Interviewer: We start with a nanobody designed against a bacterial YcfA family protein.

The target sequence is: MARTPRLYETRALIRRLEQDGWIGRPGKGDHIVFRHPTRTGRVVVDPGKKEIPIGTLRAIYRMAGWEW

The starting nanobody is: QVQLQESGGGLVQAGGSLRLSCAASGRTSSIDAMGWYRQAPGKEREFVATISNGDRTYYADSVKGRFTISRDNAKNTVYLQMNSLKPEDTAVYYCAAIEIIEDYEYGDYSLKVYWGQGTQVTVSS

The predicted pose of the binder on its target:
């Protein structure tokens, strides 16, 4: 299987989280907090940033259970 | 406090259709979203579709364009219309009701999820 490009664009990341069943709501500051009905972790995204820094993105992939 | 009853599962040939129903009862006013999840043998339960109180819908990429979630508020019932079924859609399908629990101290929230008992969908080739 061809490797999927990592989702550095914030809108693409949010879209993928939603497609994977994550539910987002506003949290502290301007950030969106995502929770998932079958996972115990949470994912925090700053929707004001166009791109996600690589370290933050890797942490999100780990919490979402996606292959890095 | 919320009970869910699924129905509509069964055996169908590839390319066929099924419609799942899930009736909610109990303290349904606390429900913020309802949806469908599925679990194939040996796999984790995975997201299929959700519909929020504002009727916004979300779909897993693998079912988009083939499955449609809808709701009848008068009956507290959510439906999943499944068209163009494939053998890989074979799974136990679970209805979920989702309540959002605010954590005002940290600007956070958690989910309380009520699950149905599941209904088997089997798609033969």

How does it sit on the target?

Designer: The structures and binding outcomes here are all computational estimates, and none has been measured. Numbering runs sequentially along each chain, without an antibody scheme.

The binder's CDR3 lies across the target's strand residues Ile23, Arg25, Val33 and Arg35 and reaches loop residues including Pro37 and Arg42. From the framework, Tyr37 and Trp115 also meet target Pro37, while Phe47 rests against target Gln19, Asp20 and Gly21. In CDR2, Tyr58 touches target Glu18.

Interviewer: The first step is D108Y in the binder's CDR3. What happens?

Designer: Asp108 forms salt bridges with target Arg35 and Arg42, and also packs against the latter. With tyrosine, the modelled interaction gets weaker, so the start remains the working design. The variant has no reliable pose, but losing a negative charge beside these arginines is a likely cause.

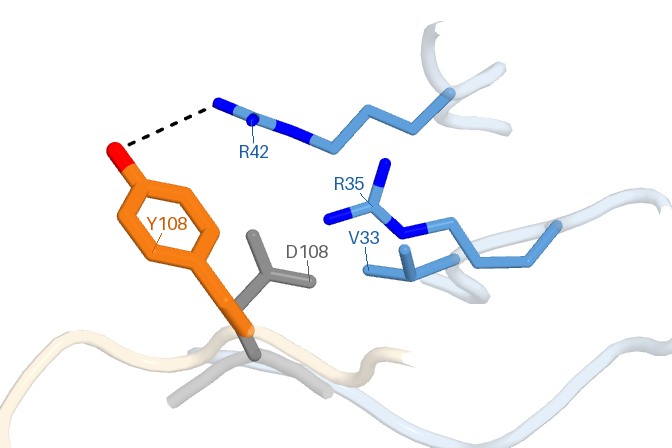
D108Y is shown with target Val33, Arg35 and Arg42, with the old side chain in gray, the new one in orange and target residues in blue. Dashes in these pictures mark polar contacts in a single prediction; only those that persist from model to model count as bonds in the text.

Interviewer: What about V113L, further along CDR3?

Designer: Val113 sits against target Pro37. The mutation is predicted to be strongly deleterious, and valine stays. The complex cannot be placed with confidence, so I can only suggest that leucine is too long for a spot where other binder side chains already surround the proline.

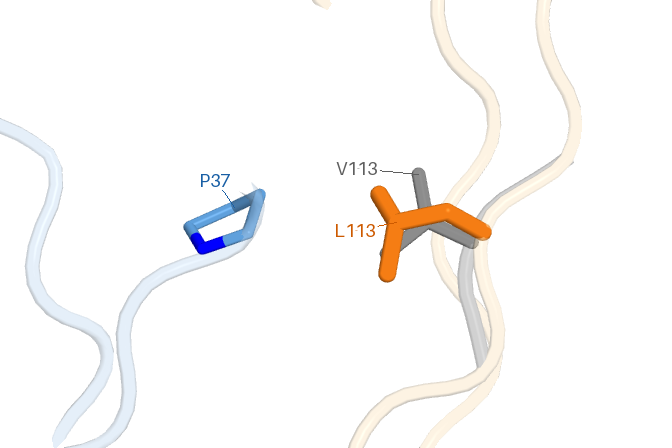
V113L is shown beside target Pro37.

Interviewer: E102Q removes a charge from CDR3. How does it fare?

Designer: Glu102 makes a salt bridge with target Arg25. Replacing it is predicted to be neutral, and the working design keeps glutamate. Glutamine hardly reaches the arginine, which suggests the bridge adds little, as is common for charge pairs that compete with water.

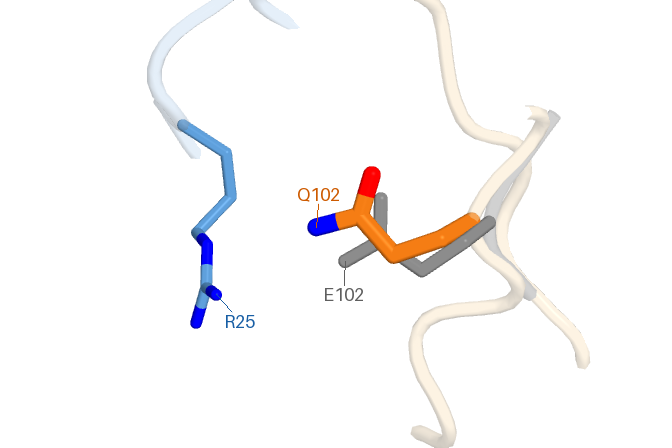
E102Q is shown beside target Arg25.

Interviewer: And Y58S, in CDR2?

Designer: Tyr58 leans on Glu18 in a target helix. The modelled interaction is about as strong with serine, and the mutation is not adopted. The short side chain only grazes Glu18, so the ring's packing seems dispensable.

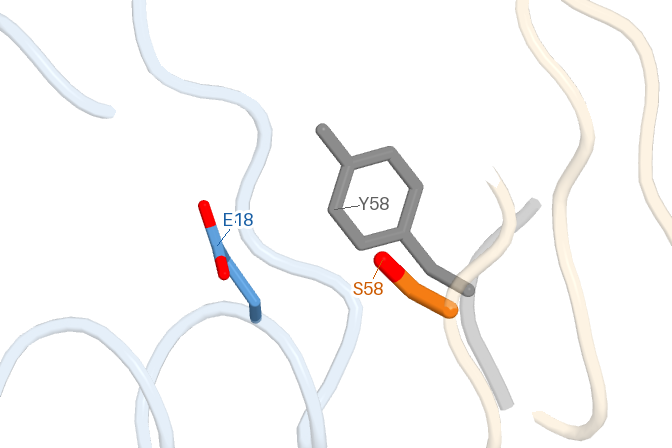
Y58S is shown with target Glu18.

Interviewer: What does G107D do?

Designer: Gly107 in CDR3 makes only faint contact with target Gly27 and Lys28. The prediction is essentially unchanged, so glycine stays. Aspartate rests against Lys28 without forming a salt bridge, and apparently being near an opposite charge is not enough.

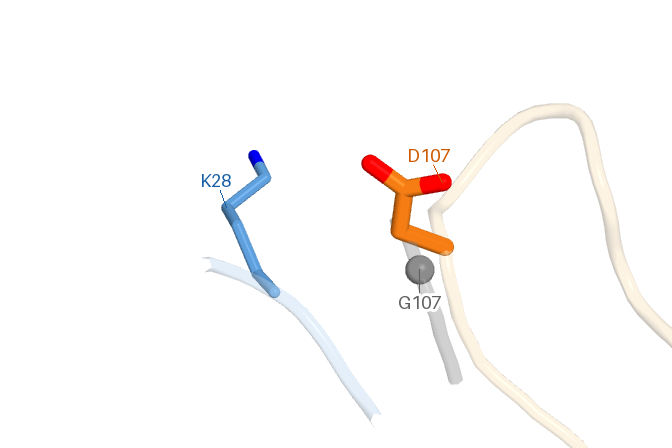
G107D is shown next to target Lys28.

Interviewer: How does L111S compare with the working design?

Designer: Leu111 in CDR3 lies along target Arg35, His36 and Pro37. The modelled interaction gets much weaker, and the mutation is dropped. No dependable pose emerges, but a small polar serine probably cannot cover the surface that leucine buries.

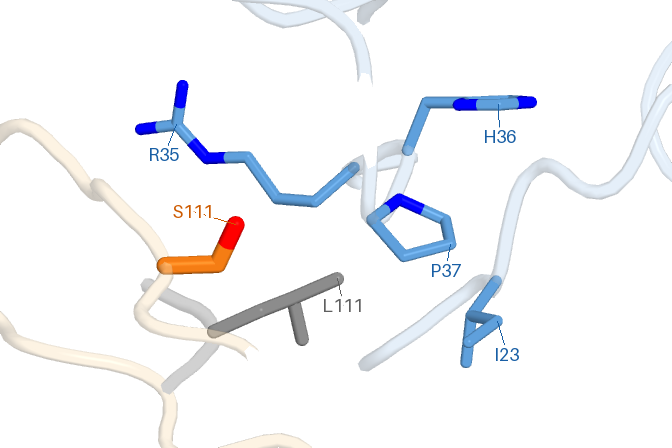
L111S is shown among target Ile23, Arg35, His36 and Pro37.

Interviewer: Back at binder position 107, what comes of G107Y?

Designer: Again we replace the glycine that just brushes target Gly27 and Lys28. The modelled interaction gets stronger, and G107Y enters the working design. Tyrosine packs against both residues. Since aspartate makes no difference here, the gain plausibly comes from laying a broad ring over this stretch of strand, where the target's glycine leaves the backbone accessible.

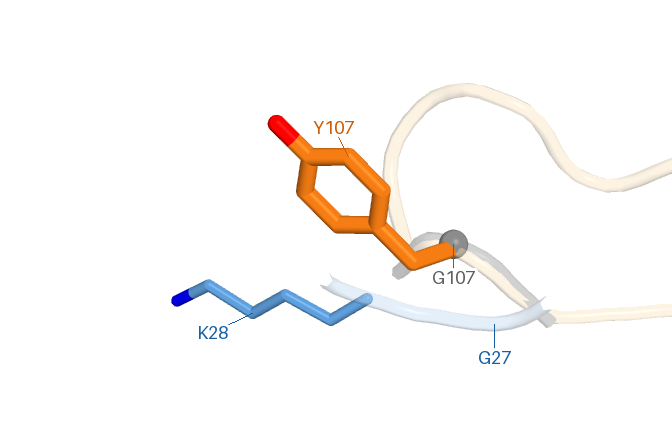
G107Y is shown with target Gly27 and Lys28.

Interviewer: The next step is A33I, in CDR1. What is its effect?

Designer: Ala33 has no consistent contact with the target. This mutation is predicted to be beneficial, making the working design A33I/G107Y. Isoleucine reaches target Ile23, and pairing these hydrophobic side chains likely buries surface that alanine is too short to cover.

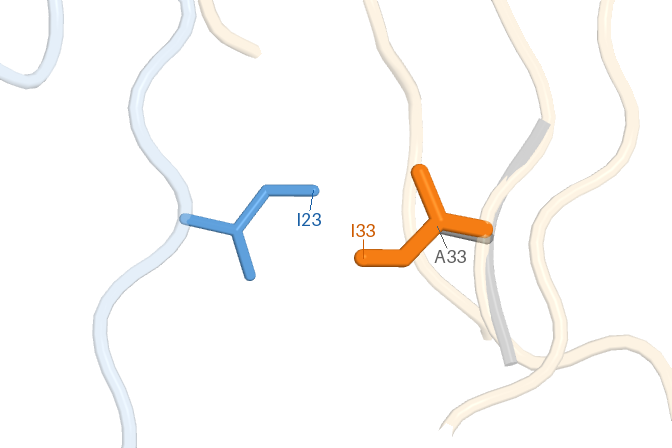
A33I is shown beside target Ile23.

Interviewer: How does D108Y behave on this background?

Designer: Binder Asp108 still pairs with target Arg35 and Arg42. Here the modelled interaction gets far weaker, so aspartate is retained. Tyrosine loses the salt bridges and scarcely meets Arg42, supporting the idea that a ring cannot stand in for the charge.

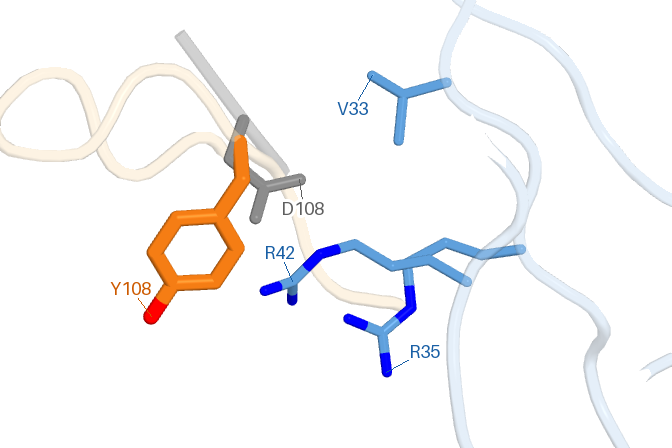
D108Y is shown with target Val33, Arg35 and Arg42.

Interviewer: And D108E, at the same position?

Designer: This replaces the aspartate that bridges to target Arg35 and Arg42 and lies against Arg42. It is predicted to be deleterious and is left out. Glutamate preserves the salt bridges but loses the packing. Charge alone therefore seems insufficient, and the shorter side chain probably fits the spacing better.

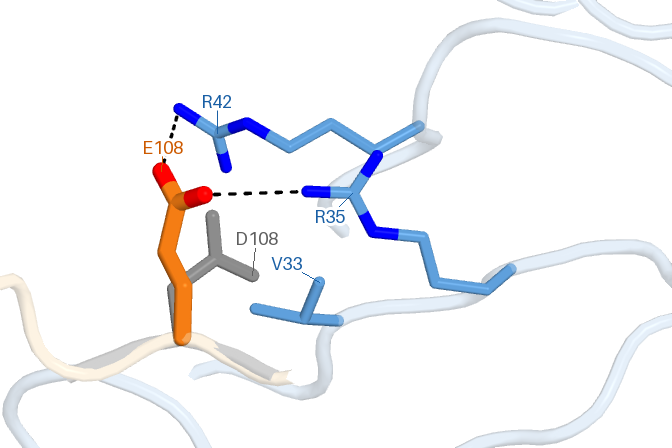
D108E is shown with target Val33, Arg35 and Arg42.

Interviewer: What happens with L111W?

Designer: In the working design, binder Leu111 touches target Ile23 as well as Arg35, His36 and Pro37. Tryptophan makes the modelled interaction much weaker, so leucine remains. The ring meets the same residues, but binder Ile98 loses its contact with target Ile23. The extra bulk may disturb neighbouring packing. Taken with serine, this points to a site with a narrow size tolerance.

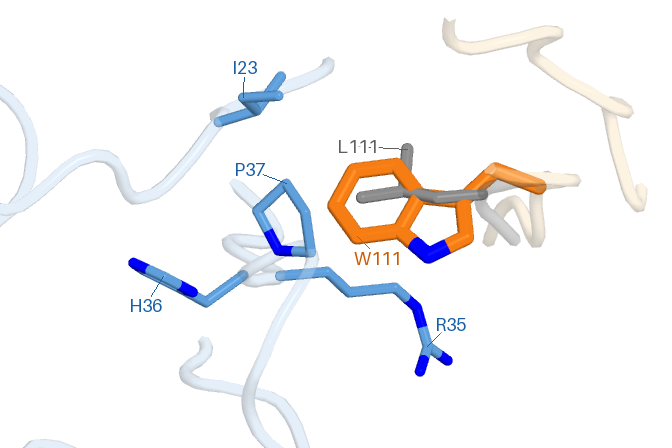
L111W is shown among target Ile23, Arg35, His36 and Pro37.

Interviewer: I100D puts an acid into CDR3. What follows?

Designer: Ile100 rests against target Arg25. The mutation is predicted to be highly deleterious and is not carried forward. Aspartate still packs there and adds a salt bridge to Arg25, as does binder Asp32. However, binder Glu102 loses its own bridge to that arginine, Ile98 loses contact with target Pro37, and Tyr109 loses its hydrogen bond to the backbone of target Ile23. The new charge pairs appear to come at the expense of the surrounding fit.

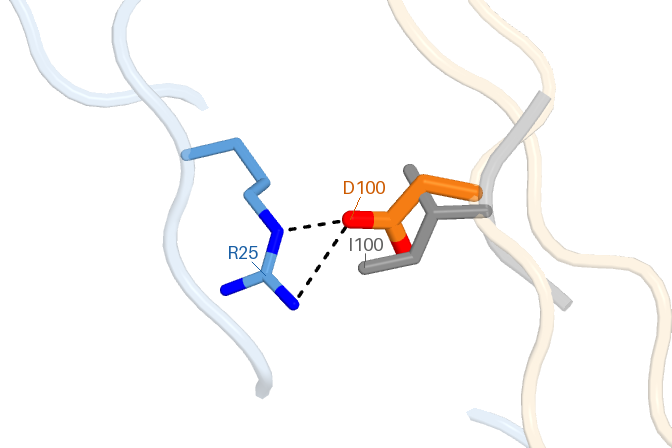
I100D is shown beside target Arg25.

Interviewer: What about Y109D?

Designer: Tyr109 in CDR3 packs against target Arg25, Val33 and Arg35 and hydrogen-bonds to the backbone of Ile23, Val33 and Arg35. Its own backbone also bonds to Arg35. The mutation comes out neutral in the prediction, leaving the working design as it is. Aspartate keeps that last bond and the contact with Arg25, where it gains a salt bridge. The bridge may offset the contacts lost with the ring.

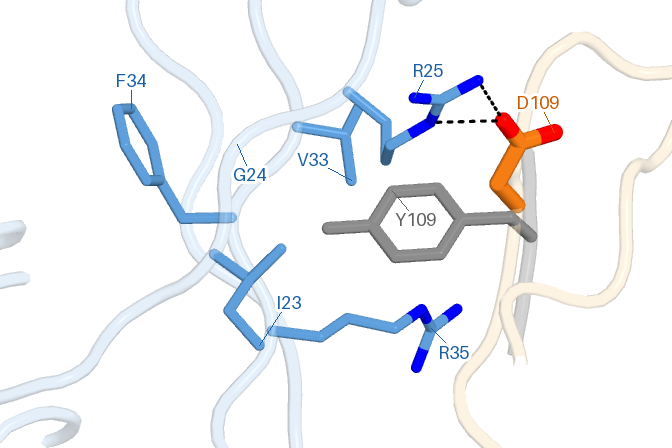
Y109D is shown with target Ile23, Gly24, Arg25, Val33, Phe34 and Arg35.

Interviewer: And Y109F?

Designer: This removes the hydroxyl through which binder Tyr109 bonds to the target backbone. The modelled interaction gets stronger, and the working design becomes A33I/G107Y/Y109F. Phenylalanine keeps the ring's packing and the bond from its own backbone to target Arg35, and it adds contact with target Phe34. Both substitutions suggest the hydroxyl's bonds are expendable. They may barely repay the cost of taking it out of water, and the ring may settle better without it.

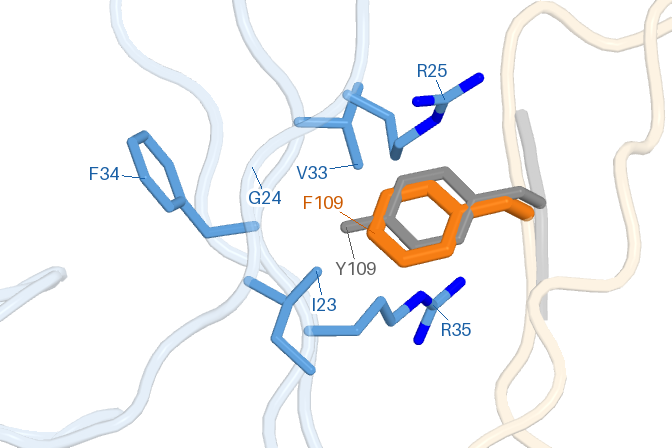
Y109F is shown with target Ile23, Gly24, Arg25, Val33, Phe34 and Arg35.

Interviewer: How does L111E turn out?

Designer: Binder Leu111 is nestled against target Ile23, Arg35, His36 and Pro37. A large deleterious effect is predicted, and leucine is kept. The pose is too uncertain to read contacts from. Even with Arg35 nearby, putting a charge where a hydrophobic side chain packs is probably costly.

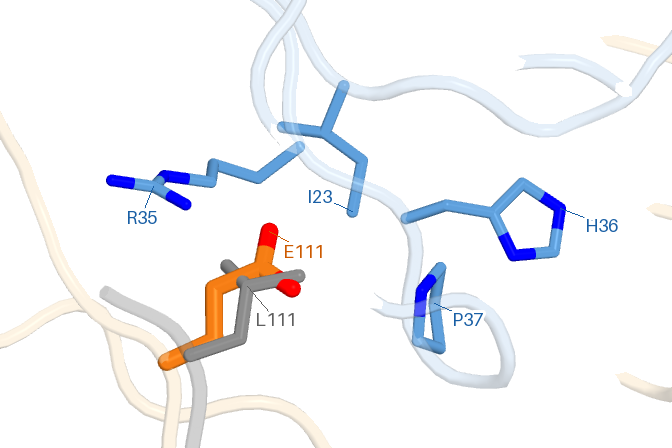
L111E, laid onto the earlier design's pose, is shown with target Ile23, Arg35, His36 and Pro37.

Interviewer: What does Y107F change?

Designer: Binder Tyr107 covers target Gly27 and Lys28. The modelled interaction holds about steady, so tyrosine stays. Phenylalanine covers the same residues, which suggests that the ring supplies the benefit and the hydroxyl matters little.

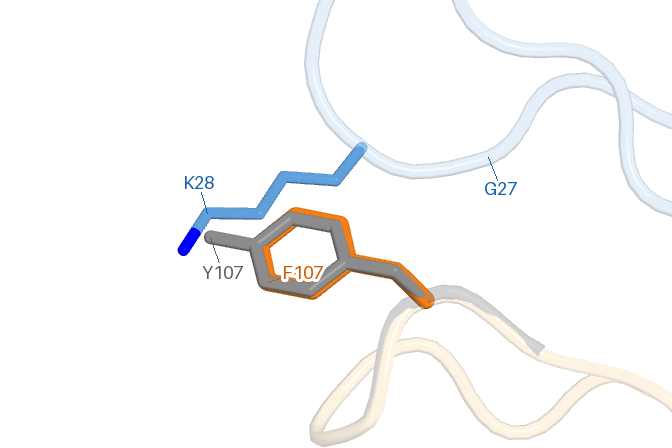
Y107F is shown with target Gly27 and Lys28.

Interviewer: And Y58N, in CDR2?

Designer: Tyr58 still lies against target Glu18. The mutation is predicted to be neutral and is not taken up. Asparagine trades the packing for a hydrogen bond to the backbone of Glu18. As with serine, the result suggests a tolerant position.

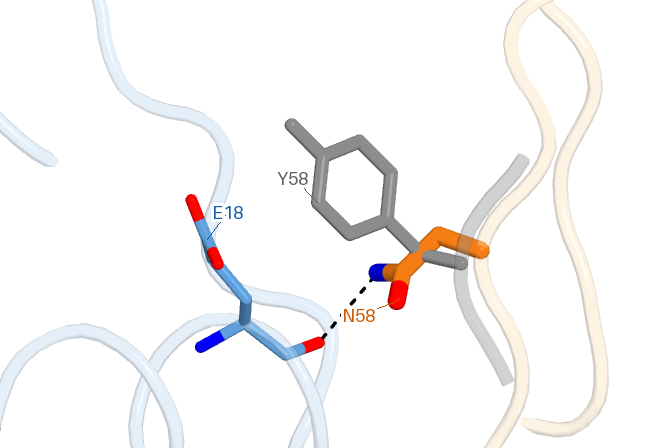
Y58N is shown beside target Glu18.

Interviewer: Which design comes out best overall?

Designer: It is A33I/G107Y/Y109F, whose modelled interaction is far stronger than that of the start and whose interface is predicted with confidence.

Its sequence is: QVQLQESGGGLVQAGGSLRLSCAASGRTSSIDIMGWYRQAPGKEREFVATISNGDRTYYADSVKGRFTISRDNAKNTVYLQMNSLKPEDTAVYYCAAIEIIEDYEYYDFSLKVYWGQGTQVTVSS

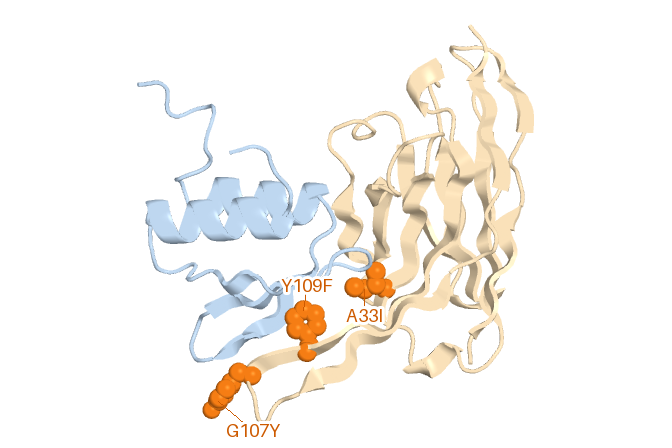
The whole final complex is shown with the target in pale blue, the binder in pale orange and the side chains changed by A33I/G107Y/Y109F as orange spheres.

Interviewer: So what does this target want from a binder?

Designer: The predictions favor well-fitted packing along the target's strands and around Pro37. On the binder, that means isoleucine at 33 against target Ile23, an aromatic ring at 107 over target Gly27 and Lys28, and phenylalanine at 109 against target Arg25, Val33, Phe34 and Arg35.

They also favor keeping the binder's Ile100, Leu111 and Val113 as aliphatic side chains of their present size, and Asp108 as a short acid facing target Arg35 and Arg42. These positions appear to carry the interface, whereas binder positions 58 and 102 tolerate the changes tried.

What the predictions disfavor is extra bulk at 111 or 113, a small polar residue at 111, and lengthening or removing the acid at 108. They also argue against acids at 100 or 111. Although this target surface is rich in arginine, a nearby positive charge is not reason enough to give up a hydrophobic contact.